# Tuning a nanobody against a DUF2249 protein

Target, a DUF2249 domain-containing protein from Mycobacteriaceae: MFMTLFDDPHAIDDTDEFDVRQIPKSQRHPMIFARFDALAAGESFVLVNSHDPIHLREEFARDRPGAYEWRYLEGSQSDRLWRIRIVRITEGDLLGLL

Starting binder, a nanobody (VHH): QVQLVESGGGLVQAGGSLRLSCAASGNIGSNRFMGWYRQTPGSQRELVATIFVNERRPAGNTNYVDSVKGRFTISGDNAKNTVYLQMSSLKPEDTAVYYCNLLRLGSRGGENDNYWGQGTQVTVSS

Modelled complex:
Amino acid sequence: MFMTLFDDPHAIDDTDEFDVRQIPKSQRHPMIFARFDALAAGESFVLVNSHDPIHLREEFARDRPGAYEWRYLEGSQSDRLWRIRIVRITEGDLLGLL
Amino acid sequence: QVQLVESGGGLVQAGGSLRLSCAASGNIGSNRFMGWYRQTPGSQRELVATIFVNERRPAGNTNYVDSVKGRFTISGDNAKNTVYLQMSSLKPEDTAVYYCNLLRLGSRGGENDNYWGQGTQVTVSS
């Protein structure tokens, strides 16, 4: 099998892309958190967005501290393409402590 | 490759209730959002409610547009691959064509696949 992201240490698996560019802006963040909260510990997804989701990153830091890893895979303002891997950490029991 | 069959629309007086159903078949994927959008003539489709469905976790996370919170409830039956929208305390401004939507989350390098039902008319008379 050939993967276009072979150099990515968090290589994409079969079910992990979530492209929000066609989702109304006001609904993106609630749906992204719904996707994240459905992950088991150690699972991840790749968020695909048209801009750097700085406010979403701030929400994760505020609302899910210590529960995730955030890794930019690709970011281009001129191409309007940003791809971020968001990983649910194996210490996911922190959701019960938050 | 995905088929969505909607039912449950119709005419109802303000304050009444309706229940929409949407049955999905075909290659619907392990991870998906299902839900409802609505549209009036001359407007874009508006998201109404969604539920995230994972094959392993039948109780899904839900999301609603503010104008329907407390009045509409989305739920799912994974055994039937069906979602329901229970609409209560209906108002004339809820009048629209309601479309079932299935967003099958993509795999490596791909976009999500987005599927729509044919639409069902909901009309709320004052």

The target site spans a helical face (Gln27, Pro30, Met31, Ala34, Arg35, Asp37, Ala38), strand residues (Glu17, Phe18, Asp19, Glu43) and loop residues (Asp14, Asp16, Ile23, Ala40). Numbering is sequential along each chain and follows no antibody scheme.

All structures and binding outcomes here are computed, not measured. Each candidate is built from and compared with the reference, the best design so far. Residues belong to the binder unless assigned to the target.

## Candidate 1

What happens to binding when F33L is introduced?

Prediction: Binding decreases sharply. Phe33, in CDR1, rests against target Phe18, Met31 and Ala34, whereas the leucine variant has no reliable pose. Leucine is also hydrophobic, but probably lacks the broad, flat face this patch suits.

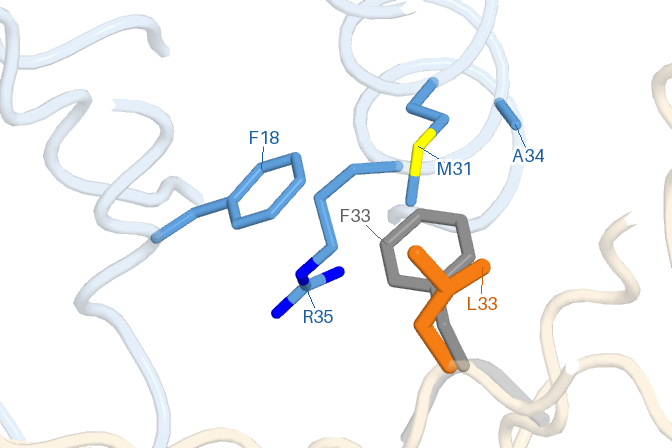
F33L overlaid on the reference pose near target Phe18, Met31, Ala34 and Arg35, with the old side chain gray, the new one orange and target residues blue. Only one of the repeated predictions is pictured each time, with dashes for its possible hydrogen bonds; the description keeps to bonds found in a majority of the models.

## Candidate 2

Is N112I a gain-of-affinity substitution?

Prediction: No, it reduces affinity. Asn112, in CDR3, lies against target Asp19 and hydrogen-bonds to its backbone. Isoleucine's side chain cannot form that bond, which may be why the variant's placement is uncertain.

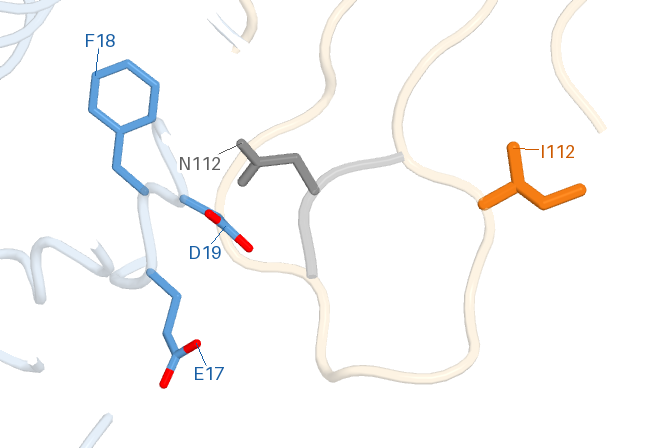
N112I overlaid on the reference pose beside target Glu17, Phe18 and Asp19.

## Candidate 3

Is F33R+L105Y+G109D tolerated without loss of affinity?

Prediction: No, much affinity is lost, and no dependable pose emerges. In the reference, Phe33 covers the hydrophobic patch, while in CDR3 Leu105 contacts target Phe18 and Arg35, and Gly109's backbone hydrogen-bonds to target Glu17. Arginine on a nonpolar surface or aspartate near a glutamate could be costly, but the effects cannot be separated.

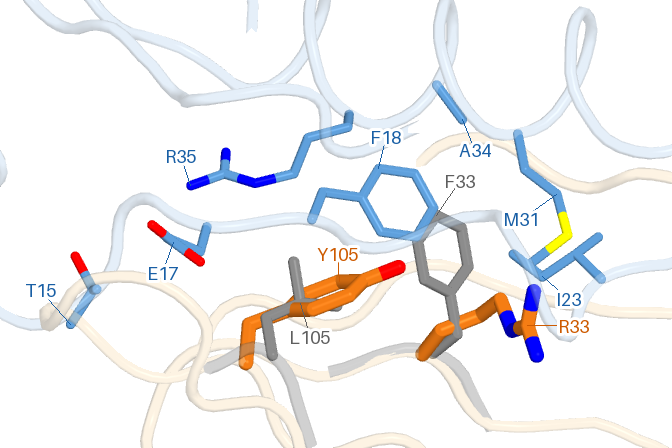
F33R and L105Y overlaid on the reference pose around target Glu17, Phe18, Met31, Ala34 and Arg35.

## Candidate 4

Would F33P leave binding unaffected?

Prediction: No, binding drops steeply, again without a trustworthy pose. Proline probably cannot replace the aromatic ring against target Phe18, Met31 and Ala34, and it may also distort the CDR1 backbone.

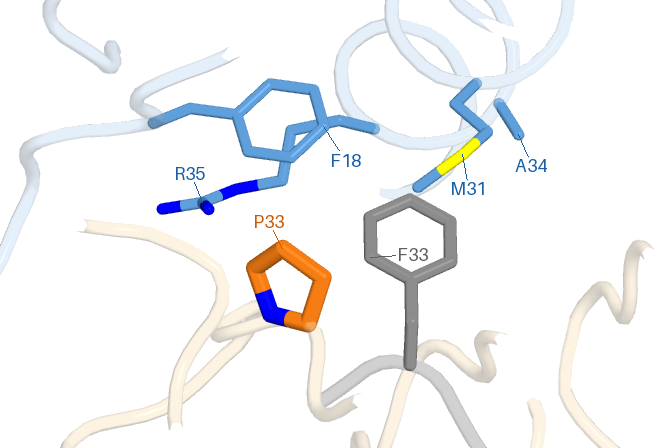
F33P with target Phe18, Met31, Ala34 and Arg35.

## Candidate 5

How does binding respond to R108K?

Prediction: Binding increases. Arg108, in CDR3, only grazes target Ile12, Asp13 and Glu17, and lysine similarly brushes target Asp14, Glu17 and Arg83. Both are positive residues beside an acidic stretch, and these faint contacts do not explain the gain. R108K is carried forward into the reference.

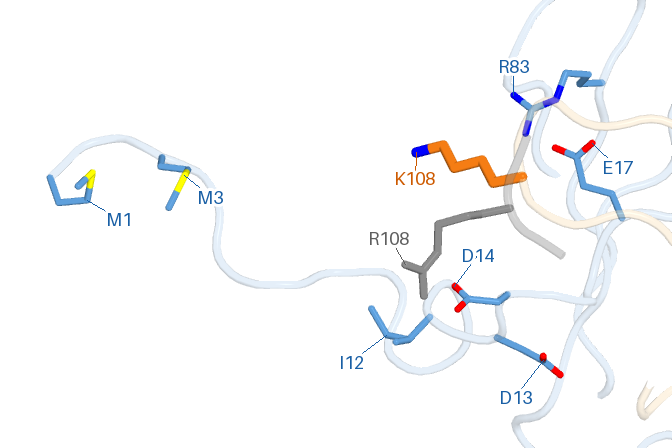
R108K with target Ile12, Asp13, Asp14, Glu17 and Arg83.

## Candidate 6

Does N112K raise affinity?

Prediction: No, affinity falls. Although its charge might seem suited to target Asp19, lysine loses asparagine's packing and backbone hydrogen bond there and finds no lasting partner. The Arg56 salt bridge to target Glu43 and the Gly109 bond to target Glu17 also go, despite new contacts from Thr50 and Asn61 to the helix. Hydrogen-bond geometry appears to matter more here than opposite charge.

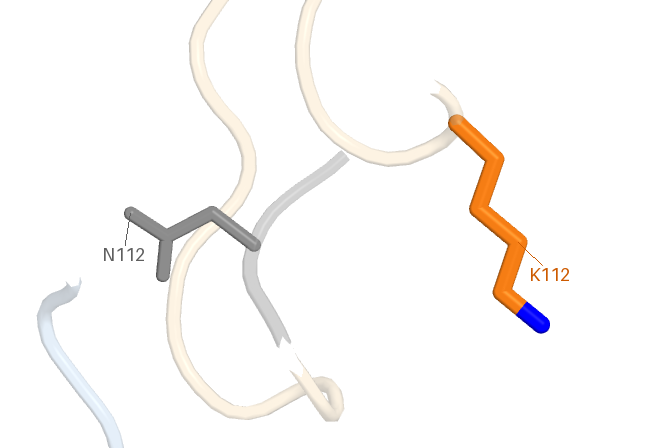
N112K with the reference overlaid on the new pose and no target residue near enough to draw.

## Candidate 7

Can the binder take I28T without losing affinity?

Prediction: Yes, affinity is about the same. Neither isoleucine nor threonine at this CDR1 position contacts the target consistently, so the added polarity probably matters little. The reference keeps Ile28.

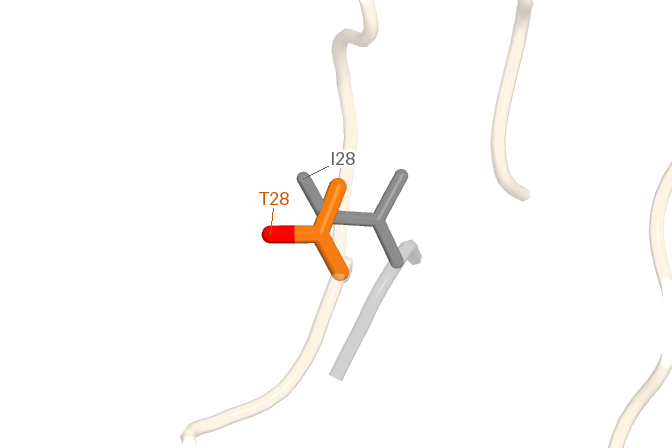
I28T, with no target residue within drawing distance.

## Candidate 8

Is it true that R57G+L105F+G109A leaves binding unaffected?

Prediction: No, binding drops greatly. Glycine removes the hydrogen bond from Arg57, in CDR2, to the backbone of target Ala38, though Arg56 takes it over. Phe105 keeps leucine's partners, target Phe18 and Arg35, but Ala109 loses the bond to target Glu17 and merely skims target Arg21.

The pose shifts, and Gly106 loses its backbone pairing with target Glu17. Disturbed CDR3 alignment is a plausible cause, but no single substitution can be blamed.

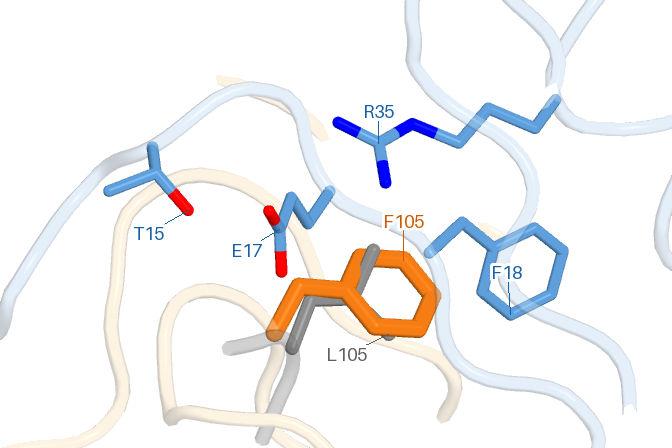
L105F with target Thr15, Glu17, Phe18 and Arg35.

## Candidate 9

What does D113E do to binding?

Prediction: Binding decreases. Neither acidic residue at this CDR3 position holds a target contact. However, neighboring Asn112 stops packing against target Asp19, and Asn63 loses a hydrogen bond to the backbone of target Pro30. The longer side chain may act indirectly, by changing how the loop sits.

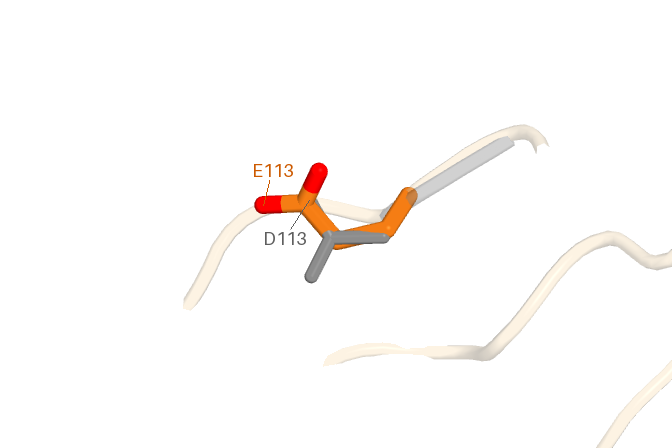
D113E with the reference overlaid on the new pose and no target residue close enough to show.

## Candidate 10

Is L105I a gain-of-affinity substitution?

Prediction: No, it greatly reduces affinity. Leucine reaches both target Phe18 and Arg35, while isoleucine reaches only Phe18, and the Gly109 bond to target Glu17 disappears. The two are isomers, so isoleucine's branching nearer the backbone probably spoils the fit.

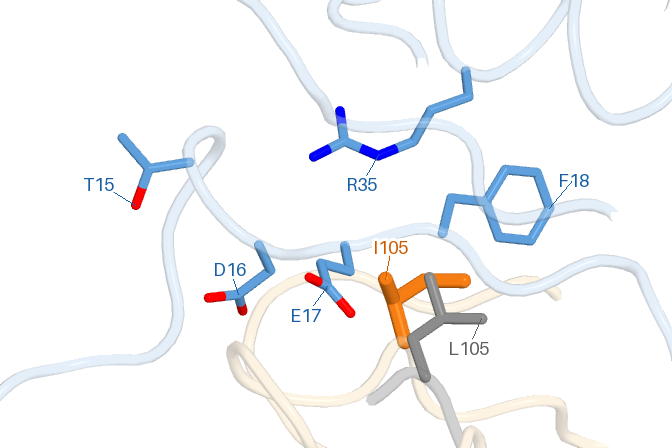
L105I with target Thr15, Asp16, Glu17, Phe18 and Arg35.

## Candidate 11

Is N31L tolerated without loss of affinity?

Prediction: No, the loss is large. Asn31, in CDR1, lightly touches target Thr15 and Arg35, and leucine retains only the touch on Arg35. Elsewhere, Arg56 loses its salt bridge to target Glu43, and Gly109 its bond to target Glu17. This polar edge may suit an amide better, though such slight direct contacts hardly explain so large a drop.

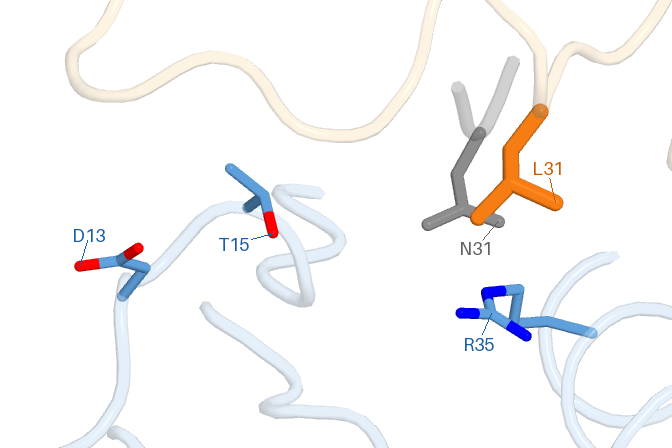
N31L with target Asp13, Thr15 and Arg35.

## Candidate 12

Would binding be unaffected by N112Q?

Prediction: No, binding rises greatly. Glutamine preserves both the packing on target Asp19 and the hydrogen bond to its backbone. Since isoleucine and lysine fare worse, a neutral amide seems preferred, and the extra methylene may let it bond with less strain.

Gly109 loses its bond to target Glu17, and Glu111 moves clear of the like-charged target Asp19. Both changes also occur with N112K, L105I and N31L, so they do not by themselves explain the gain. N112Q joins R108K in the reference.

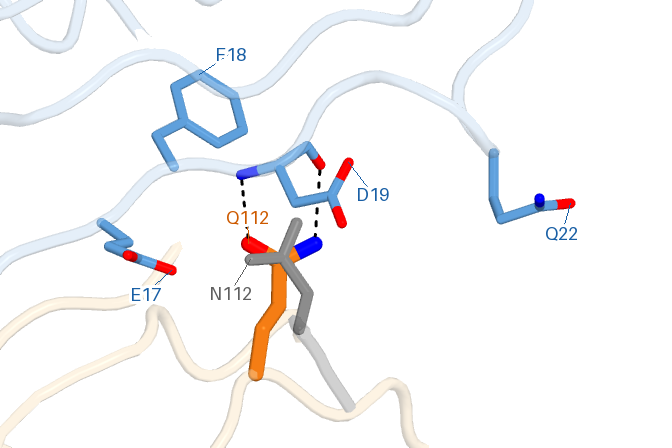
N112Q with target Glu17, Phe18, Asp19 and Gln22.

## Candidate 13

What happens to binding with F33W?

Prediction: Binding decreases sharply. Tryptophan meets the same target residues as phenylalanine (Phe18, Met31 and Ala34), while framework Asn63 moves from target Pro30 to Met31. The contacts alone do not account for the loss. Taken with the leucine and proline results, it suggests a space closely matched to phenylalanine's size and shape.

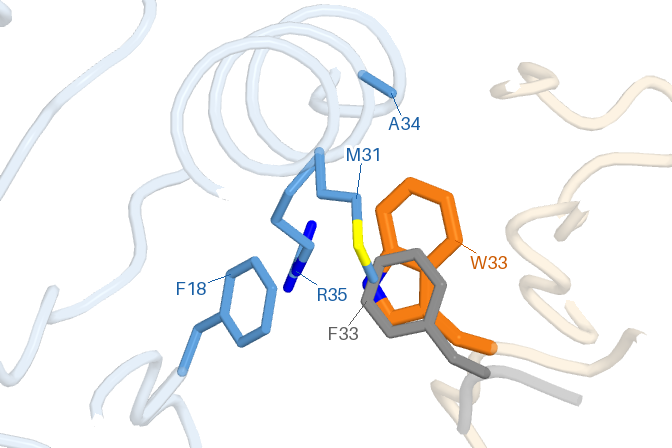
F33W with target Phe18, Met31, Ala34 and Arg35.

## Candidate 14

Does K108S improve affinity?

Prediction: No, affinity is essentially unchanged. Lys108 has no persistent target contact in this reference, and serine just brushes target Thr15. Positive charge therefore seems unnecessary here, and the earlier gain may owe more to removing arginine than to adding lysine. The reference retains Lys108.

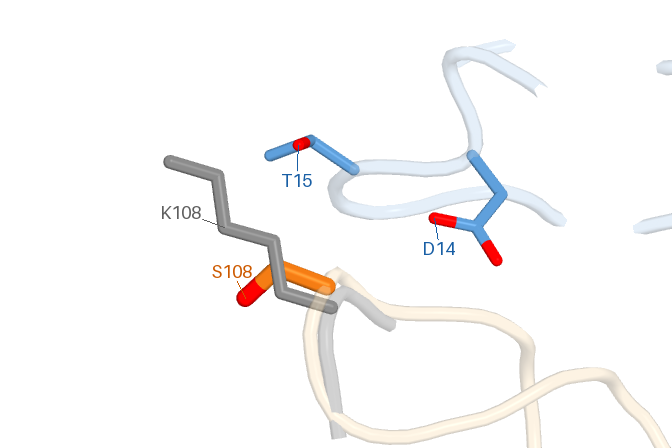
K108S with target Asp14 and Thr15.

## Candidate 15

Can T50F+N54D+G110D be introduced without losing affinity?

Prediction: Yes, and affinity even improves. Thr50, in CDR2, has no stable target contact, whereas Phe50 lies across target Pro30, Met31 and Ala34, and Asn63 gives up its contact with Pro30. Positions 54 (CDR2) and 110 (CDR3) stay clear of the target before and after.

Covering more of the nonpolar helix is a plausible source of the gain, but T50F is never tested alone. All three substitutions enter the reference.

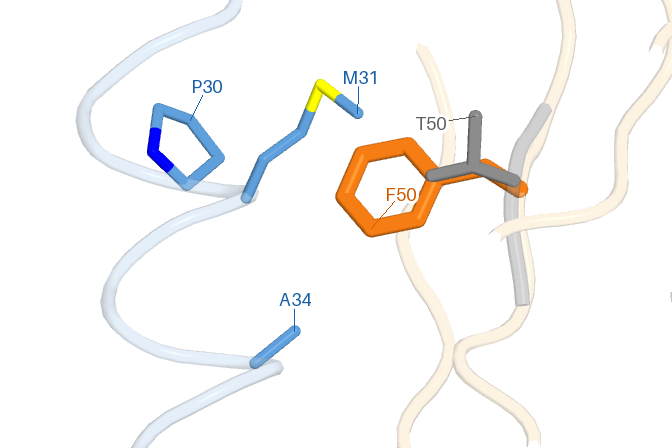
T50F with target Pro30, Met31 and Ala34.

## Candidate 16

Does F52P leave binding as it is?

Prediction: No, binding falls steeply. Phe52, in CDR2, lies against target Arg35 and Ala38, while proline scarcely reaches target Ala34. Asn31 loses a hydrogen bond to target Asp16, Asn61 leaves target Ala34, and Gly106 unpairs from target Glu17. New contacts from Phe33, Arg57 and Leu103 apparently cannot compensate. Both the missing ring and proline's constrained backbone could contribute.

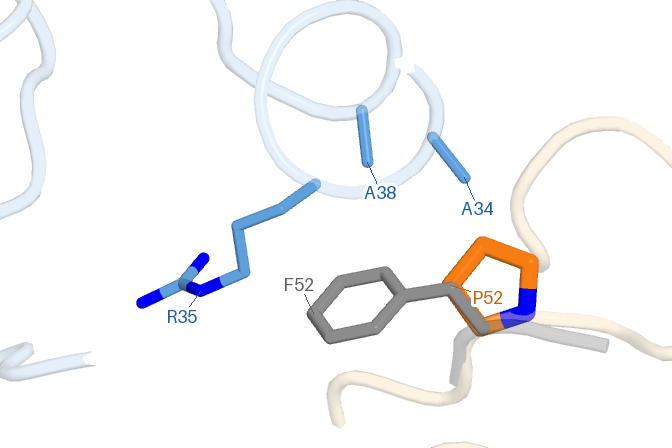
F52P with target Ala34, Arg35 and Ala38.

## Candidate 17

How does F33L+F50I+F52Y affect binding?

Prediction: Binding decreases greatly. Leu33 touches target Phe18 and Ala34 in place of Phe18 and Met31. Ile50 keeps target Ala34 but loses Pro30 and Met31, while Tyr52 preserves the contacts with target Arg35 and Ala38.

The pose shifts: Asn61 and Asn63 gain hydrogen bonds to target Asp37, but Tyr37 and Leu47 release target Gln27, and Asn31 releases target Asp16. Uncovering target Met31 may be costly. F33L is already unfavorable alone in the starting design, so the effects of F50I and F52Y remain unknown.

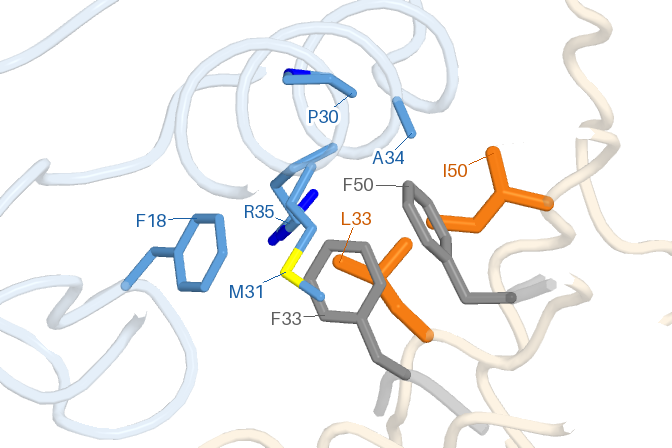
F33L and F50I with target Phe18, Pro30, Met31, Ala34 and Arg35.

## The best design

Candidate 15 is best overall, carrying T50F+N54D+R108K+G110D+N112Q. Its interface is confidently modelled, and it is predicted to bind far better than the starting design.

Final sequence: QVQLVESGGGLVQAGGSLRLSCAASGNIGSNRFMGWYRQTPGSQRELVAFIFVDERRPAGNTNYVDSVKGRFTISGDNAKNTVYLQMSSLKPEDTAVYYCNLLRLGSKGDEQDNYWGQGTQVTVSS

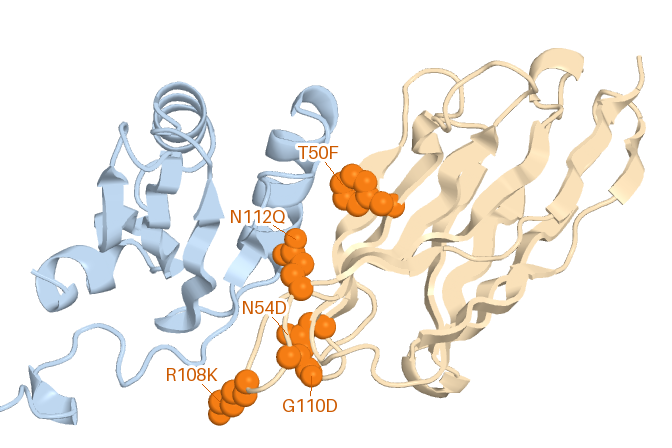
The final complex, with the target pale blue, the binder pale orange and side chains that differ from the start as orange spheres.

## What this target wants

The predictions favor aromatic cover over a hydrophobic core: Phe33 on target Phe18 and Met31, Phe52 on target Arg35 and Ala38, and, less certainly, Phe50 on target Pro30, Met31 and Ala34. Leucine at 105 adds to the cover on target Phe18.

Along the target strand, they favor a neutral amide at 112, preferably glutamine, bonding to the backbone of Asp19, with Gly106 paired to Glu17. At the rim of the final model, Asn31 hydrogen-bonds to target Asp16, Arg57 forms a salt bridge with target Glu43, and framework Tyr37 and Leu47 hold target Gln27. Position 28 accepts threonine, and 108 accepts lysine or serine.

The predictions argue against leucine, proline or tryptophan at 33, proline at 52, isoleucine at 105, isoleucine or lysine at 112, leucine at 31 and glutamate at 113. Several of these are conservative swaps, so shape appears to matter as much as chemical class on this surface.